Antibody variants against an HU family DNA-binding protein

The starting design is an antibody Fv that sits against a helix and the following loop of an HU family DNA-binding protein from Sphingomonadales. All structures and effects described here are model predictions, untested by experiment.

Target sequence: MNKNDLISAVADASGLSKADATKAVEAVFDSVSAALAKGDEVRLVGFGTFSVAKRKASTGRNPRTGEPMSIKASAQPKFKAGKGLKDAVN

Starting design: VH: EVQLVQSGAEVKKPGSSVKVSCKASGGTSILYSFSWVRQAPGQGLEWMGGILPKFGTINYAQKFQGRVTITADESTSTAYMELSSLRSEDTAVYYCARRDPTNPAKSKGSWGQGTLVTVSS VL: NFMLTQPHSVSESPGKTVTISCTRSSGSIQDHSVYWYQQRPGSAPTTVIYRDDKRPSGVPDRFSGSIDSSSNSASLTISGLKTEDEADYYCQSREGGKRILVFGGGTKLTVL

Here is the predicted structure of the unmutated complex.
């Protein structure tokens, strides 16, 4: 299932036109992305939680030279499935 | 792979009501809908209404508003259509159809066998 | 409210190609998915095209669907006609912004 298939499923289930379902689906993904960019979580009861895991800056080794080097801080988007979604696939 | 089995044929008098059942067996789906469609002898398909059991959403064709009641029992995977104040013009085969918007490629076997309702005085 | 208009009947010889039209009276044909159903005599309908142009599993690739926005219509095309294709064919679409379905009047296909 790709994005267009998802939009079609939403249109079929809701009664929205294809155009309005496209706007709604895109707005959902854009809203989640915007919240995560601010460091907020998106908690969807019965589905799951979107969050950001941050790795602190630290030191490690250059794998080619063995010399100490800085490891940059990073941010990784994460998703944790809730009970409803886990039950749906079992 | 989903199979829809409808209740048997009925003969009814004008002014009475009929309730047709449609039981889904096999397969599971998180999100699907039932529609009721009728076909009078020698005529085309006519949509009567439908239900989305998960959301409790029910819609009726304007022609049948006030005479048709569509319900579903999720515990038995069964949908029902009741048509009241029957007339001879309501003589038709009544079909249920099930649609899964997340798996539409398997829709070929998604119609019940039909239930003949004959209204005669 | 809108109507879907189909020709009452079409006929063609085995091996040839037929196209069945489905014209929407109001609103745009593009805005809501079009479905096509085949009904053989004495049988329940079966879906042969979903979401304008897609085939369910088990439907031969000689069945195809299309949308023409300029004529506000959908078409079912059956190539390489076989005698088993003789049936009634119905298009179906949805009322704008609602889950109210409308069928076309149906087209009887005869394969001679």
């Amino acid at each position: 299932m790709n994005k267009n298939d998802l939009i079609s499923a939403v249109a079929d289930a809701s009664g929205l036109s294809k155009a309005d379902a496209t706007k709604a689906v895109e707005a959902v993904f854009d809203s989640v992305s915007a919240a995560l960019a601010k460091g907020d979580e998106v908690r969807l009861v019965g589905f799951g939680t979107f969050s950001v895991a941050k790795r602190k800056a630290s030191t490690g080794r250059n794998p080619r030279t063995g010399e100490p080097m800085s490891i940059k801080a990073s941010a990784q988007p994460k998703f944790k499935a809730g009970k409803g979604l886990k039950d749906a696939v079992n | 792979e989903v199979q829809l089995v409808q209740s048997g044929a009925e003969v009814k008098k004008p002014g009475s009501s009929v309730k047709v059942s449609c039981k889904a067996s096999g397969g599971t789906s998180i999100l699907y809908s039932f529609s009721w469609v009728r076909q009078a002898p020698g005529q085309g398909l006519e949509w009567m209404g439908g239900i989305l059991p998960k959301f409790g959403t029910i819609n009726y064709a304007q022609k049948f508003q006030g005479r048709v009641t569509i319900t579903a029992d999720e515990s038995t995977s069964t949908a029902y259509m009741e048509l009241s104040s029957l007339r001879s013009e309501d003589t038709a085969v009544y079909y249920c159809a099930r649609r899964d918007p997340t798996n539409p490629a398997k829709s070929k076997g998604s119609w019940g066998q039909g239930t003949l309702v004959t209204v005669s005085s | 409210n809108f109507m879907l208009t189909q020709p009452h009947s079409v006929s063609e010889s085995p091996g040839k190609t037929v196209t069945i039209s489905c014209t929407r009276s109001s609103g745009s044909i593009q805005d809501h998915s079009v479905y096509w159903y085949q009904q053989r005599p004495g049988s329940a309908p079966t879906t042969v095209i979903y979401r304008d142009d897609k085939r369910p599993s088990g439907v031969p690739d000689r069945f195809s669907g299309s949308i023409d926005s300029s004529s506000n219509s959908a078409s079912l095309t059956i190539s390489g006609l076989k005698t088993e294709d003789e049936a009634d064919y119905y298009c179906q679409s949805r009322e704008g912004g609602k889950r109210i379905l409308v069928f076309g009047g149906g087209t009887k296909l005869t394969v001679l």

H: and L: mark the antibody's heavy and light chains, and residues without a prefix belong to the target. Numbering is sequential along each chain.

H:Leu31 rests on Ala13 and H:Pro101 on Ala9. Asp12 forms salt bridges with L:Arg51 and L:Arg94 and a hydrogen bond with L:Tyr35, while Lys18 pairs with L:Asp52. In CDR-L3, L:Arg94, L:Lys98 and L:Arg99 hydrogen-bond to the target's backbone around the helix end. Each design below is built on and compared with the parent, meaning the best design so far.

1. What happens with L:Ser33Arg and L:Asp52Pro together? Predicted affinity decreases, and the parent stays. L:Ser33 only grazes Asp12 and Lys18, whereas L:Asp52 forms a salt bridge with Lys18. The variant cannot be placed reliably, but removing an acid and adding a positive charge near that lysine is a plausible cause.

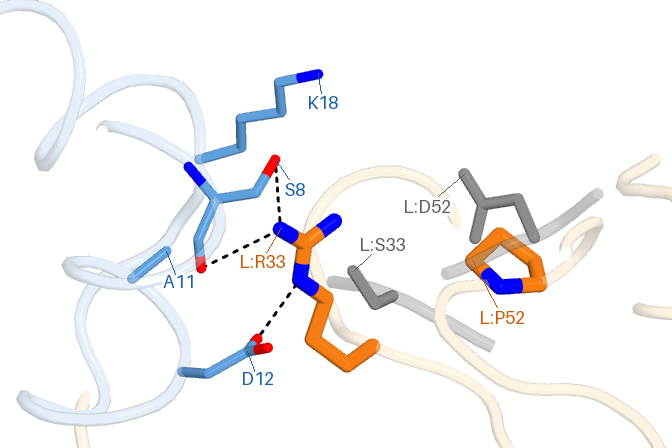
L:Ser33Arg and L:Asp52Pro beside Ser8, Ala11, Asp12 and Lys18, with old side chains gray, new ones orange and target residues blue. Each close-up shows one of several predicted models, with close polar atoms joined by dashes; the text goes by what most predictions agree on, which may be fewer bonds.

2. Does H:Thr102Ala in CDR-H3 make a difference? It is predicted to be neutral and is not kept. Either side chain merely brushes Met1, so there seems little to lose.

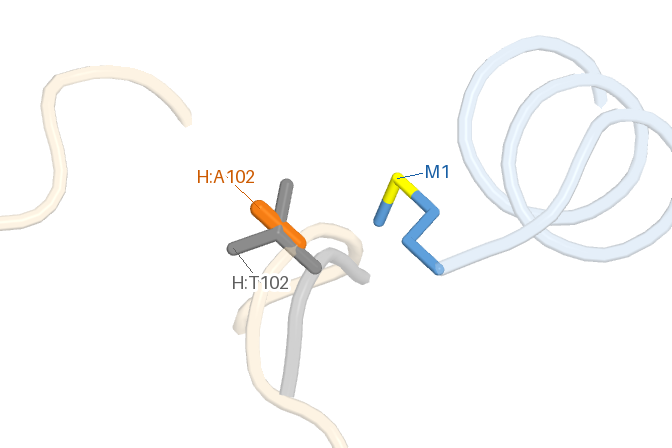
H:Thr102Ala beside Met1.

3. How do H:Phe55Leu and L:Lys98Ser fare? Predicted affinity increases, and this design becomes the parent. H:Leu55 lightly touches Ala13, where phenylalanine had no stable contact, and L:Ser98 preserves the backbone hydrogen bond with Gly15. H:Leu52 also settles onto Ala13, and L:Arg94 gains a bond to the Gly15 backbone. A closer fit at the helix end may explain the gain, though neither swap is tested alone.

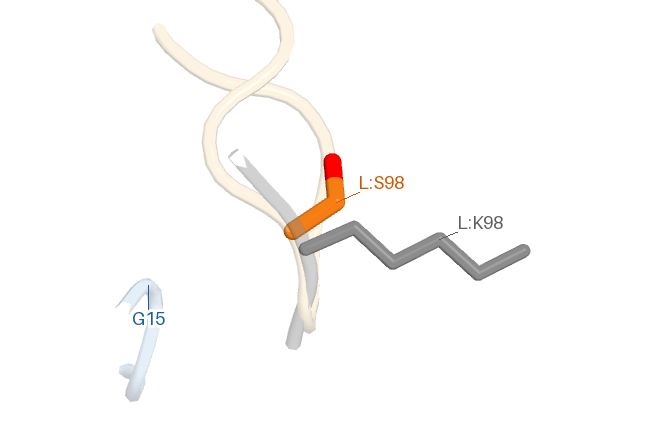
L:Lys98Ser beside Gly15.

4. What does L:Ser33Asp do in CDR-L1? It is predicted to be beneficial and is carried forward. Where serine hardly reached Lys18, aspartate lies against it and forms a salt bridge, giving the lysine a second acidic partner, which probably accounts for the gain. Meanwhile, Asp12 trades its salt bridge with L:Arg51 for one with H:Arg99, and its backbone gains a bond from L:Arg99.

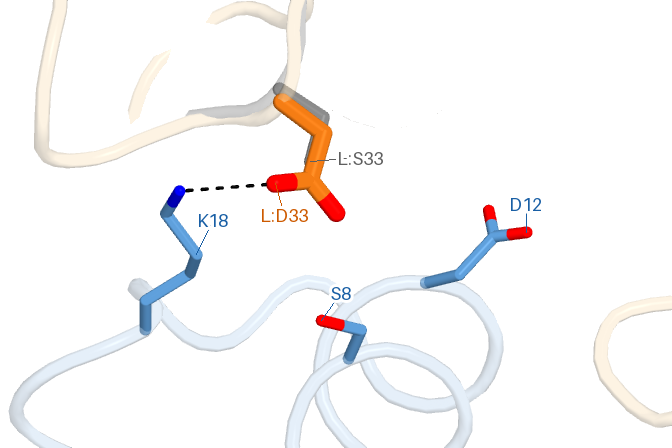
L:Ser33Asp with Ser8, Asp12 and Lys18.

5. What comes of H:Arg99Leu with L:Ser98Gly? Predicted affinity is much lower, and neither is kept. No reliable pose emerges, so explanations are tentative. Leucine cannot replace arginine as a polar partner for Asp12, and glycine may loosen the backbone that bonds to Gly15.

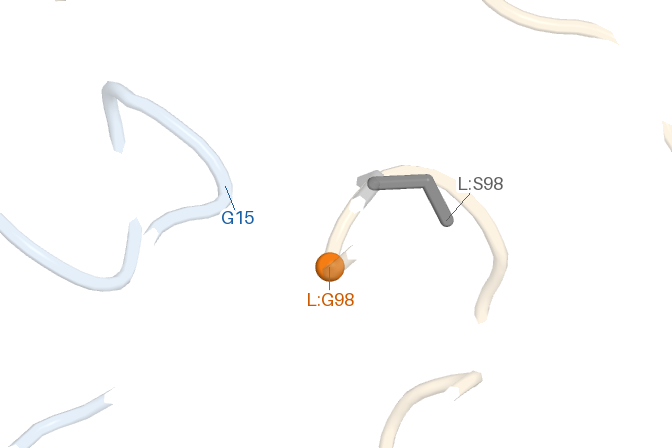
L:Ser98Gly near Gly15, with the variant laid onto the parent's pose.

6. How about L:Asp31Asn, L:Asp52Asn and L:Ser98Phe? This design greatly underperforms the parent in silico, and its placement is uncertain. In the parent, L:Asp31 and L:Ser98 make backbone bonds with Lys18 and Gly15, respectively, and L:Asp52 pairs with the charge of Lys18. Losing that pairing or crowding the loop with phenylalanine could each contribute.

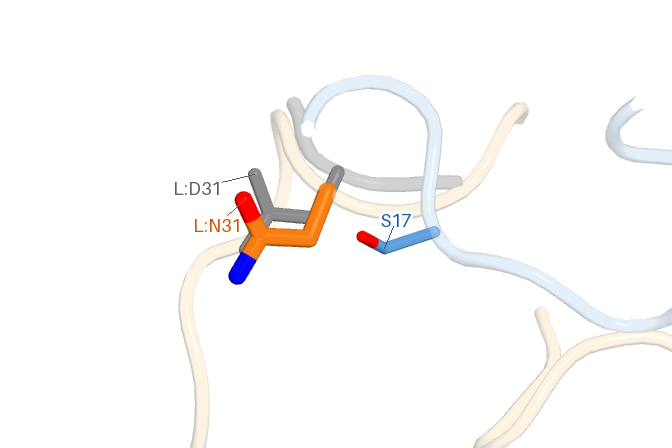
L:Asp31Asn beside Ser17.

7. What is the effect of L:Arg99Lys in CDR-L3? It is predicted to be harmful, so arginine stays. Lysine keeps the contact with Ser14 and the bond to the Ala13 backbone, but loses the bond to the Asp12 backbone. Charge alone seems insufficient, perhaps because arginine's broad tip reaches two carbonyls more easily.

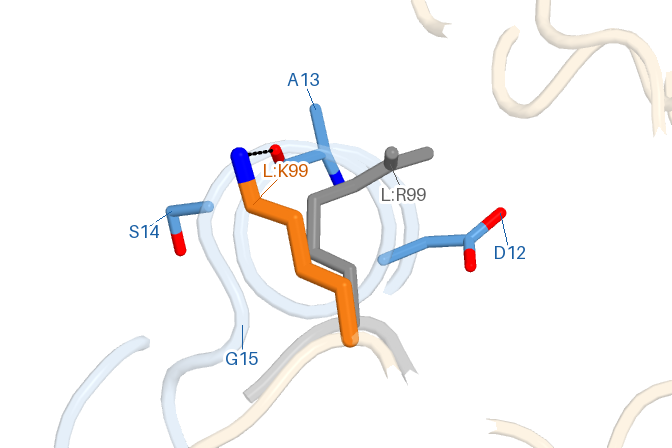
L:Arg99Lys with Asp12, Ala13, Ser14 and Gly15.

8. Where do L:Asp31Tyr and L:Arg94Tyr lead? Predicted affinity decreases sharply, and the parent stands. L:Tyr31 keeps the backbone bond with Lys18 and adds contact with Ala19. L:Arg94 bonded to the backbones of Ala11, Gly15 and Leu16, but tyrosine retains only the last bond. The backbone bond with Gly15 also moves from L:Ser98 to L:Gly97, and H:Leu55 leaves Ala13. New packing apparently cannot compensate for the disturbed network.

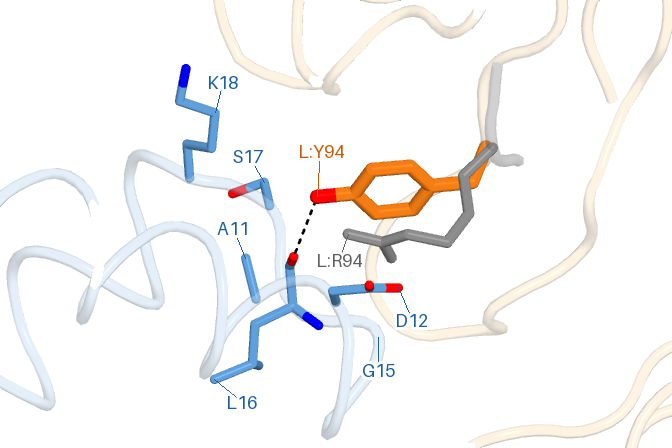
L:Arg94Tyr with Ala11, Asp12 and the stretch from Gly15 to Lys18.

9. What if H:Pro101Phe, H:Asn103Asp and L:Arg94Ala are combined? Predicted affinity is lower, and all three are dropped. H:Phe101 extends proline's contact with Ala9 to Asp12 and Ala13, while H:Asp103, like the asparagine, has no lasting contact. L:Ala94 loses all the arginine's bonds to the target backbone, L:Arg99 loses its own, and Asp12 switches from H:Arg99 to L:Arg51. The missing backbone bonds probably outweigh the extra packing.

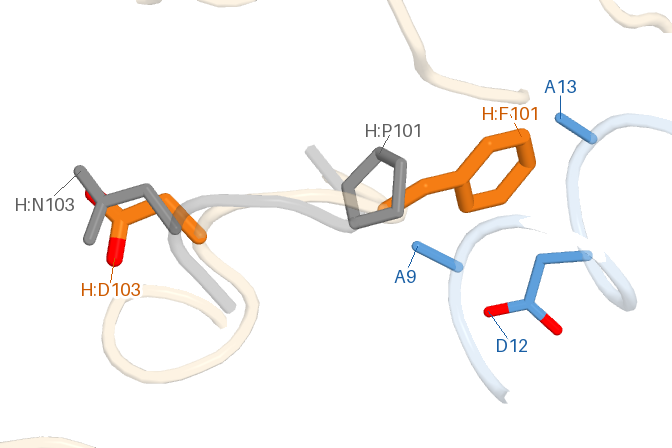
H:Pro101Phe and H:Asn103Asp with Ala9, Asp12 and Ala13.

10. Does L:Asp31Thr change anything? Predicted affinity is about the same, so the parent remains. Threonine keeps the backbone bond with Lys18, which needs no particular side chain, and touches Ser17 as L:His32 lets go of it. L:Arg94 shifts its bonds from Ala11 and Gly15 to Asp12. These exchanges appear to balance.

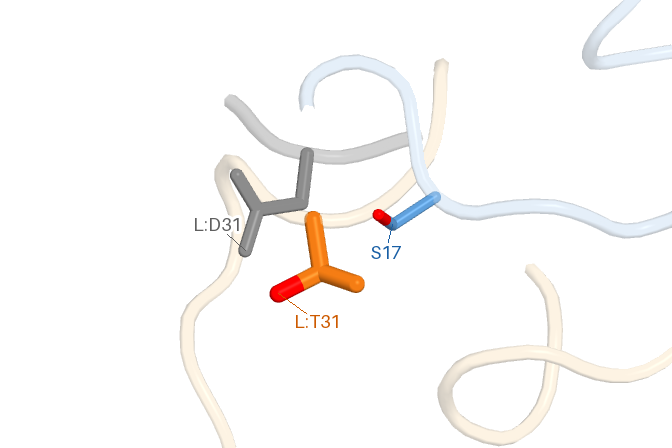
L:Asp31Thr beside Ser17.

11. How does H:Leu52His in CDR-H2 compare? It is predicted to be deleterious and is set aside. Both residues lie against Ala13, so the contacts do not explain the difference. Leucine may simply suit alanine's methyl group better than a polar ring does.

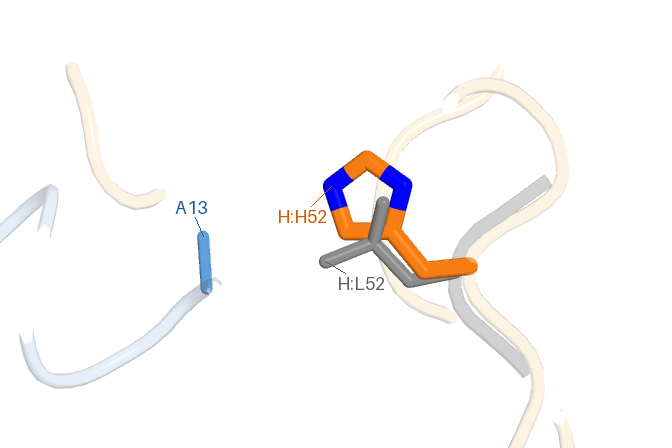
H:Leu52His beside Ala13.

12. What follows from H:Arg99Tyr, H:Lys108Arg and L:Gln30Ser? The set is predicted to be harmless but offers no gain, so it is not adopted. H:Tyr99 replaces the salt bridge to Asp12 with a hydrogen bond and packing, and L:Arg51 takes up the charge pairing. The other two positions have little or no target contact, before or after. An uncharged hydrogen-bond donor thus seems acceptable in place of H:Arg99.

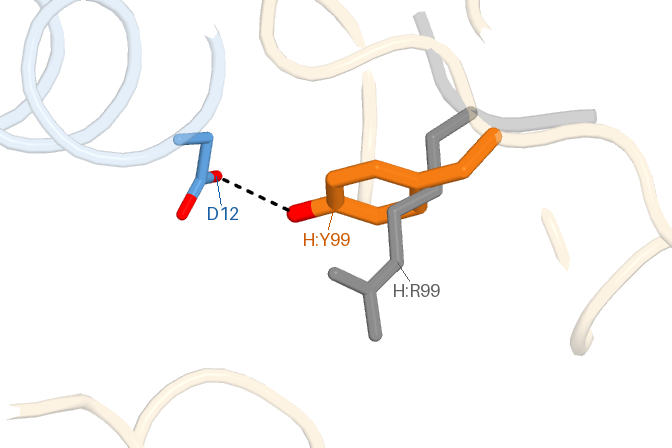
H:Arg99Tyr beside Asp12.

13. What about H:Arg99Asn, H:Pro101Leu and L:Ser98Thr? This design outperforms the parent in silico and replaces it. H:Asn99 hydrogen-bonds to Asp12 in place of the salt bridge, and H:Leu101 covers Asp12 and Ala13, where proline touched Ala9. L:Thr98 keeps the backbone bond with Gly15, and L:Gly97 adds another. L:Arg99 now rests on Ala13 instead of bonding to it, and leaves Ser14. Better nonpolar packing and backbone pairing may both help, but their shares cannot be separated.

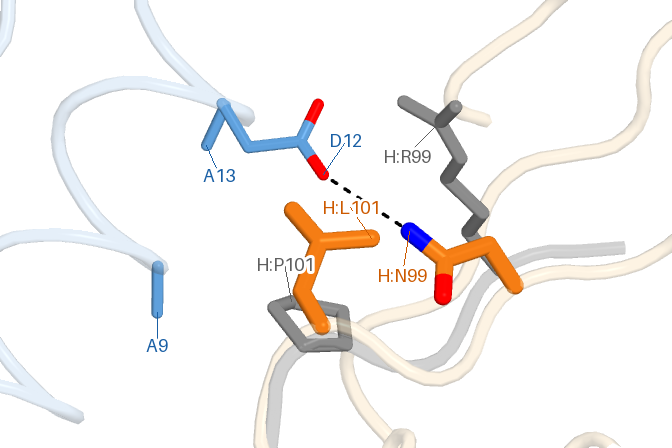
H:Pro101Leu and H:Arg99Asn with Ala9, Asp12 and Ala13.

14. How do L:Tyr35Gln and L:Arg51Ser turn out? Predicted affinity decreases, leaving the parent in place. There, L:Tyr35 only skims Asp12 and L:Arg51 leans on Ser8. Neither smaller replacement holds a contact, which suggests that even modest contacts support the fit.

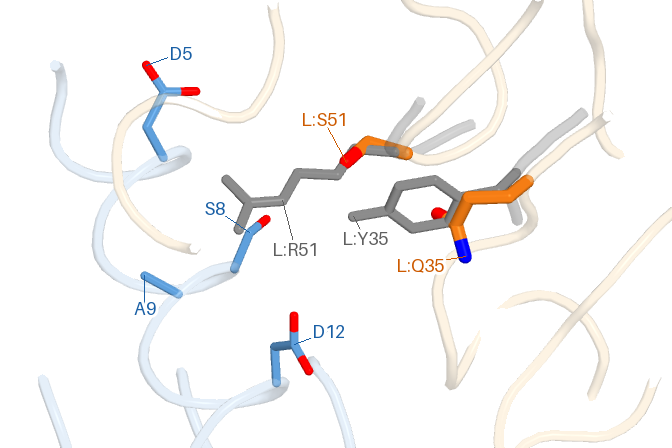
L:Arg51Ser and L:Tyr35Gln with Asp5, Ser8, Ala9 and Asp12.

15. What results from H:Leu52Arg plus L:Tyr35Arg? The pair is predicted to be strongly deleterious and is discarded. H:Arg52 still touches Ala13 and adds a bond to the Asp12 backbone, while L:Arg35 forms a salt bridge with Asp12. However, L:Gly97 loses its bond with Gly15, and L:Arg99 shifts its backbone bonding from Asp12 to Ala13 and Ser14. The contacts alone do not explain so large a drop; crowding and partly burying positive charges may be costly.

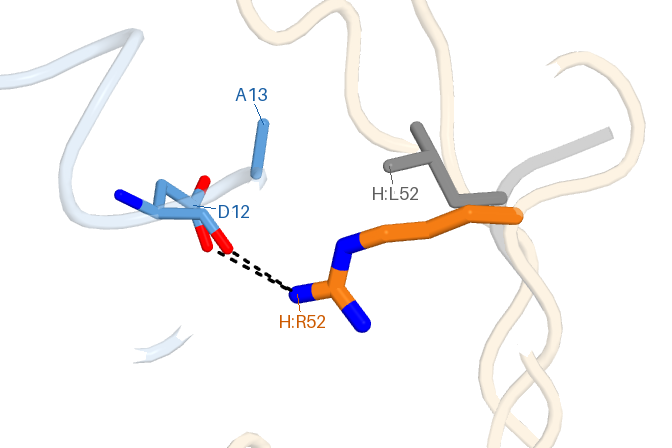
H:Leu52Arg with Asp12 and Ala13.

16. What do L:Asp33Thr and L:Tyr35Leu bring? The design underperforms in silico, and the parent is retained. L:Thr33 still touches Lys18 but cannot form the salt bridge, and L:Leu35 loses tyrosine's faint contact with Asp12. The bond between L:Thr98 and Gly15 also disappears. The missing charge pair is a likely contributor.

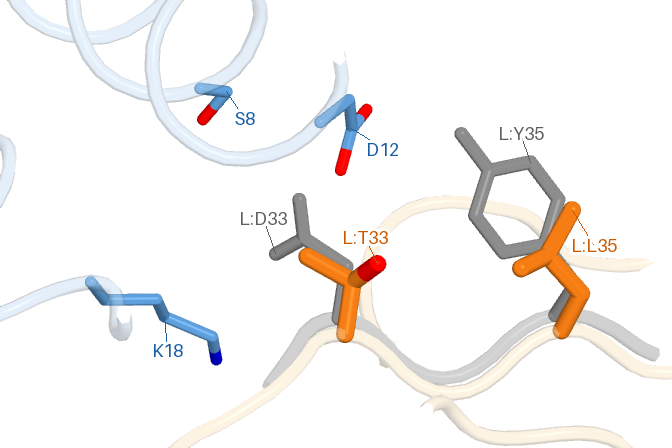
L:Asp33Thr and L:Tyr35Leu with Ser8, Asp12 and Lys18.

Design 13 is the best overall, differing from the start by H:Phe55Leu, H:Arg99Asn, H:Pro101Leu, L:Ser33Asp and L:Lys98Thr. Its predicted affinity is much higher than that of the start, and its interface is modelled with moderate confidence.

Final design: VH: EVQLVQSGAEVKKPGSSVKVSCKASGGTSILYSFSWVRQAPGQGLEWMGGILPKLGTINYAQKFQGRVTITADESTSTAYMELSSLRSEDTAVYYCARNDLTNPAKSKGSWGQGTLVTVSS VL: NFMLTQPHSVSESPGKTVTISCTRSSGSIQDHDVYWYQQRPGSAPTTVIYRDDKRPSGVPDRFSGSIDSSSNSASLTISGLKTEDEADYYCQSREGGTRILVFGGGTKLTVL

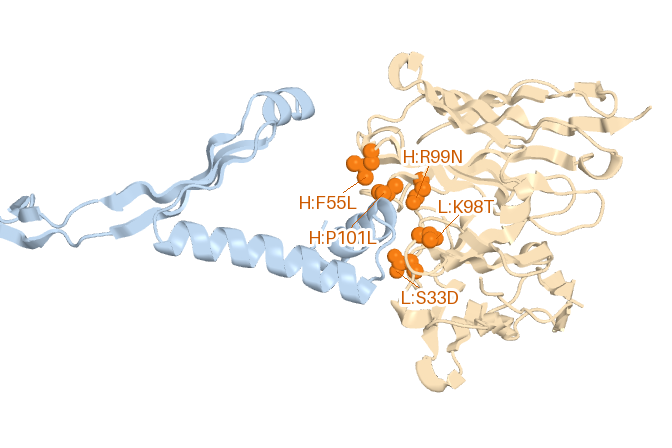
The final complex, with the target pale blue, the binder pale orange and side chains that differ from the start as orange spheres.

Against this target, the predictions favor hydrogen bonds to the backbone from Ala11 to Leu16, supplied by the side chains of L:Arg94 and L:Arg99 and the main chain of L:Gly97 and L:Thr98. They favor acids around Lys18, as with L:Asp33 and L:Asp52, and aliphatic side chains around Ala13, as with H:Leu52, H:Leu55 and H:Leu101. Asp12 appears to want a polar partner from CDR-H3, though the uncharged H:Asn99 serves.

L:Asp31 and H:Thr102 each tolerate a small replacement, while L:Tyr35 and L:Arg51 seem worth keeping, although they are only changed alongside other swaps. The predictions disfavor replacing the CDR-L3 arginines, removing acids near Lys18, putting polar residues in place of H:Leu52, and crowding more arginines around Asp12.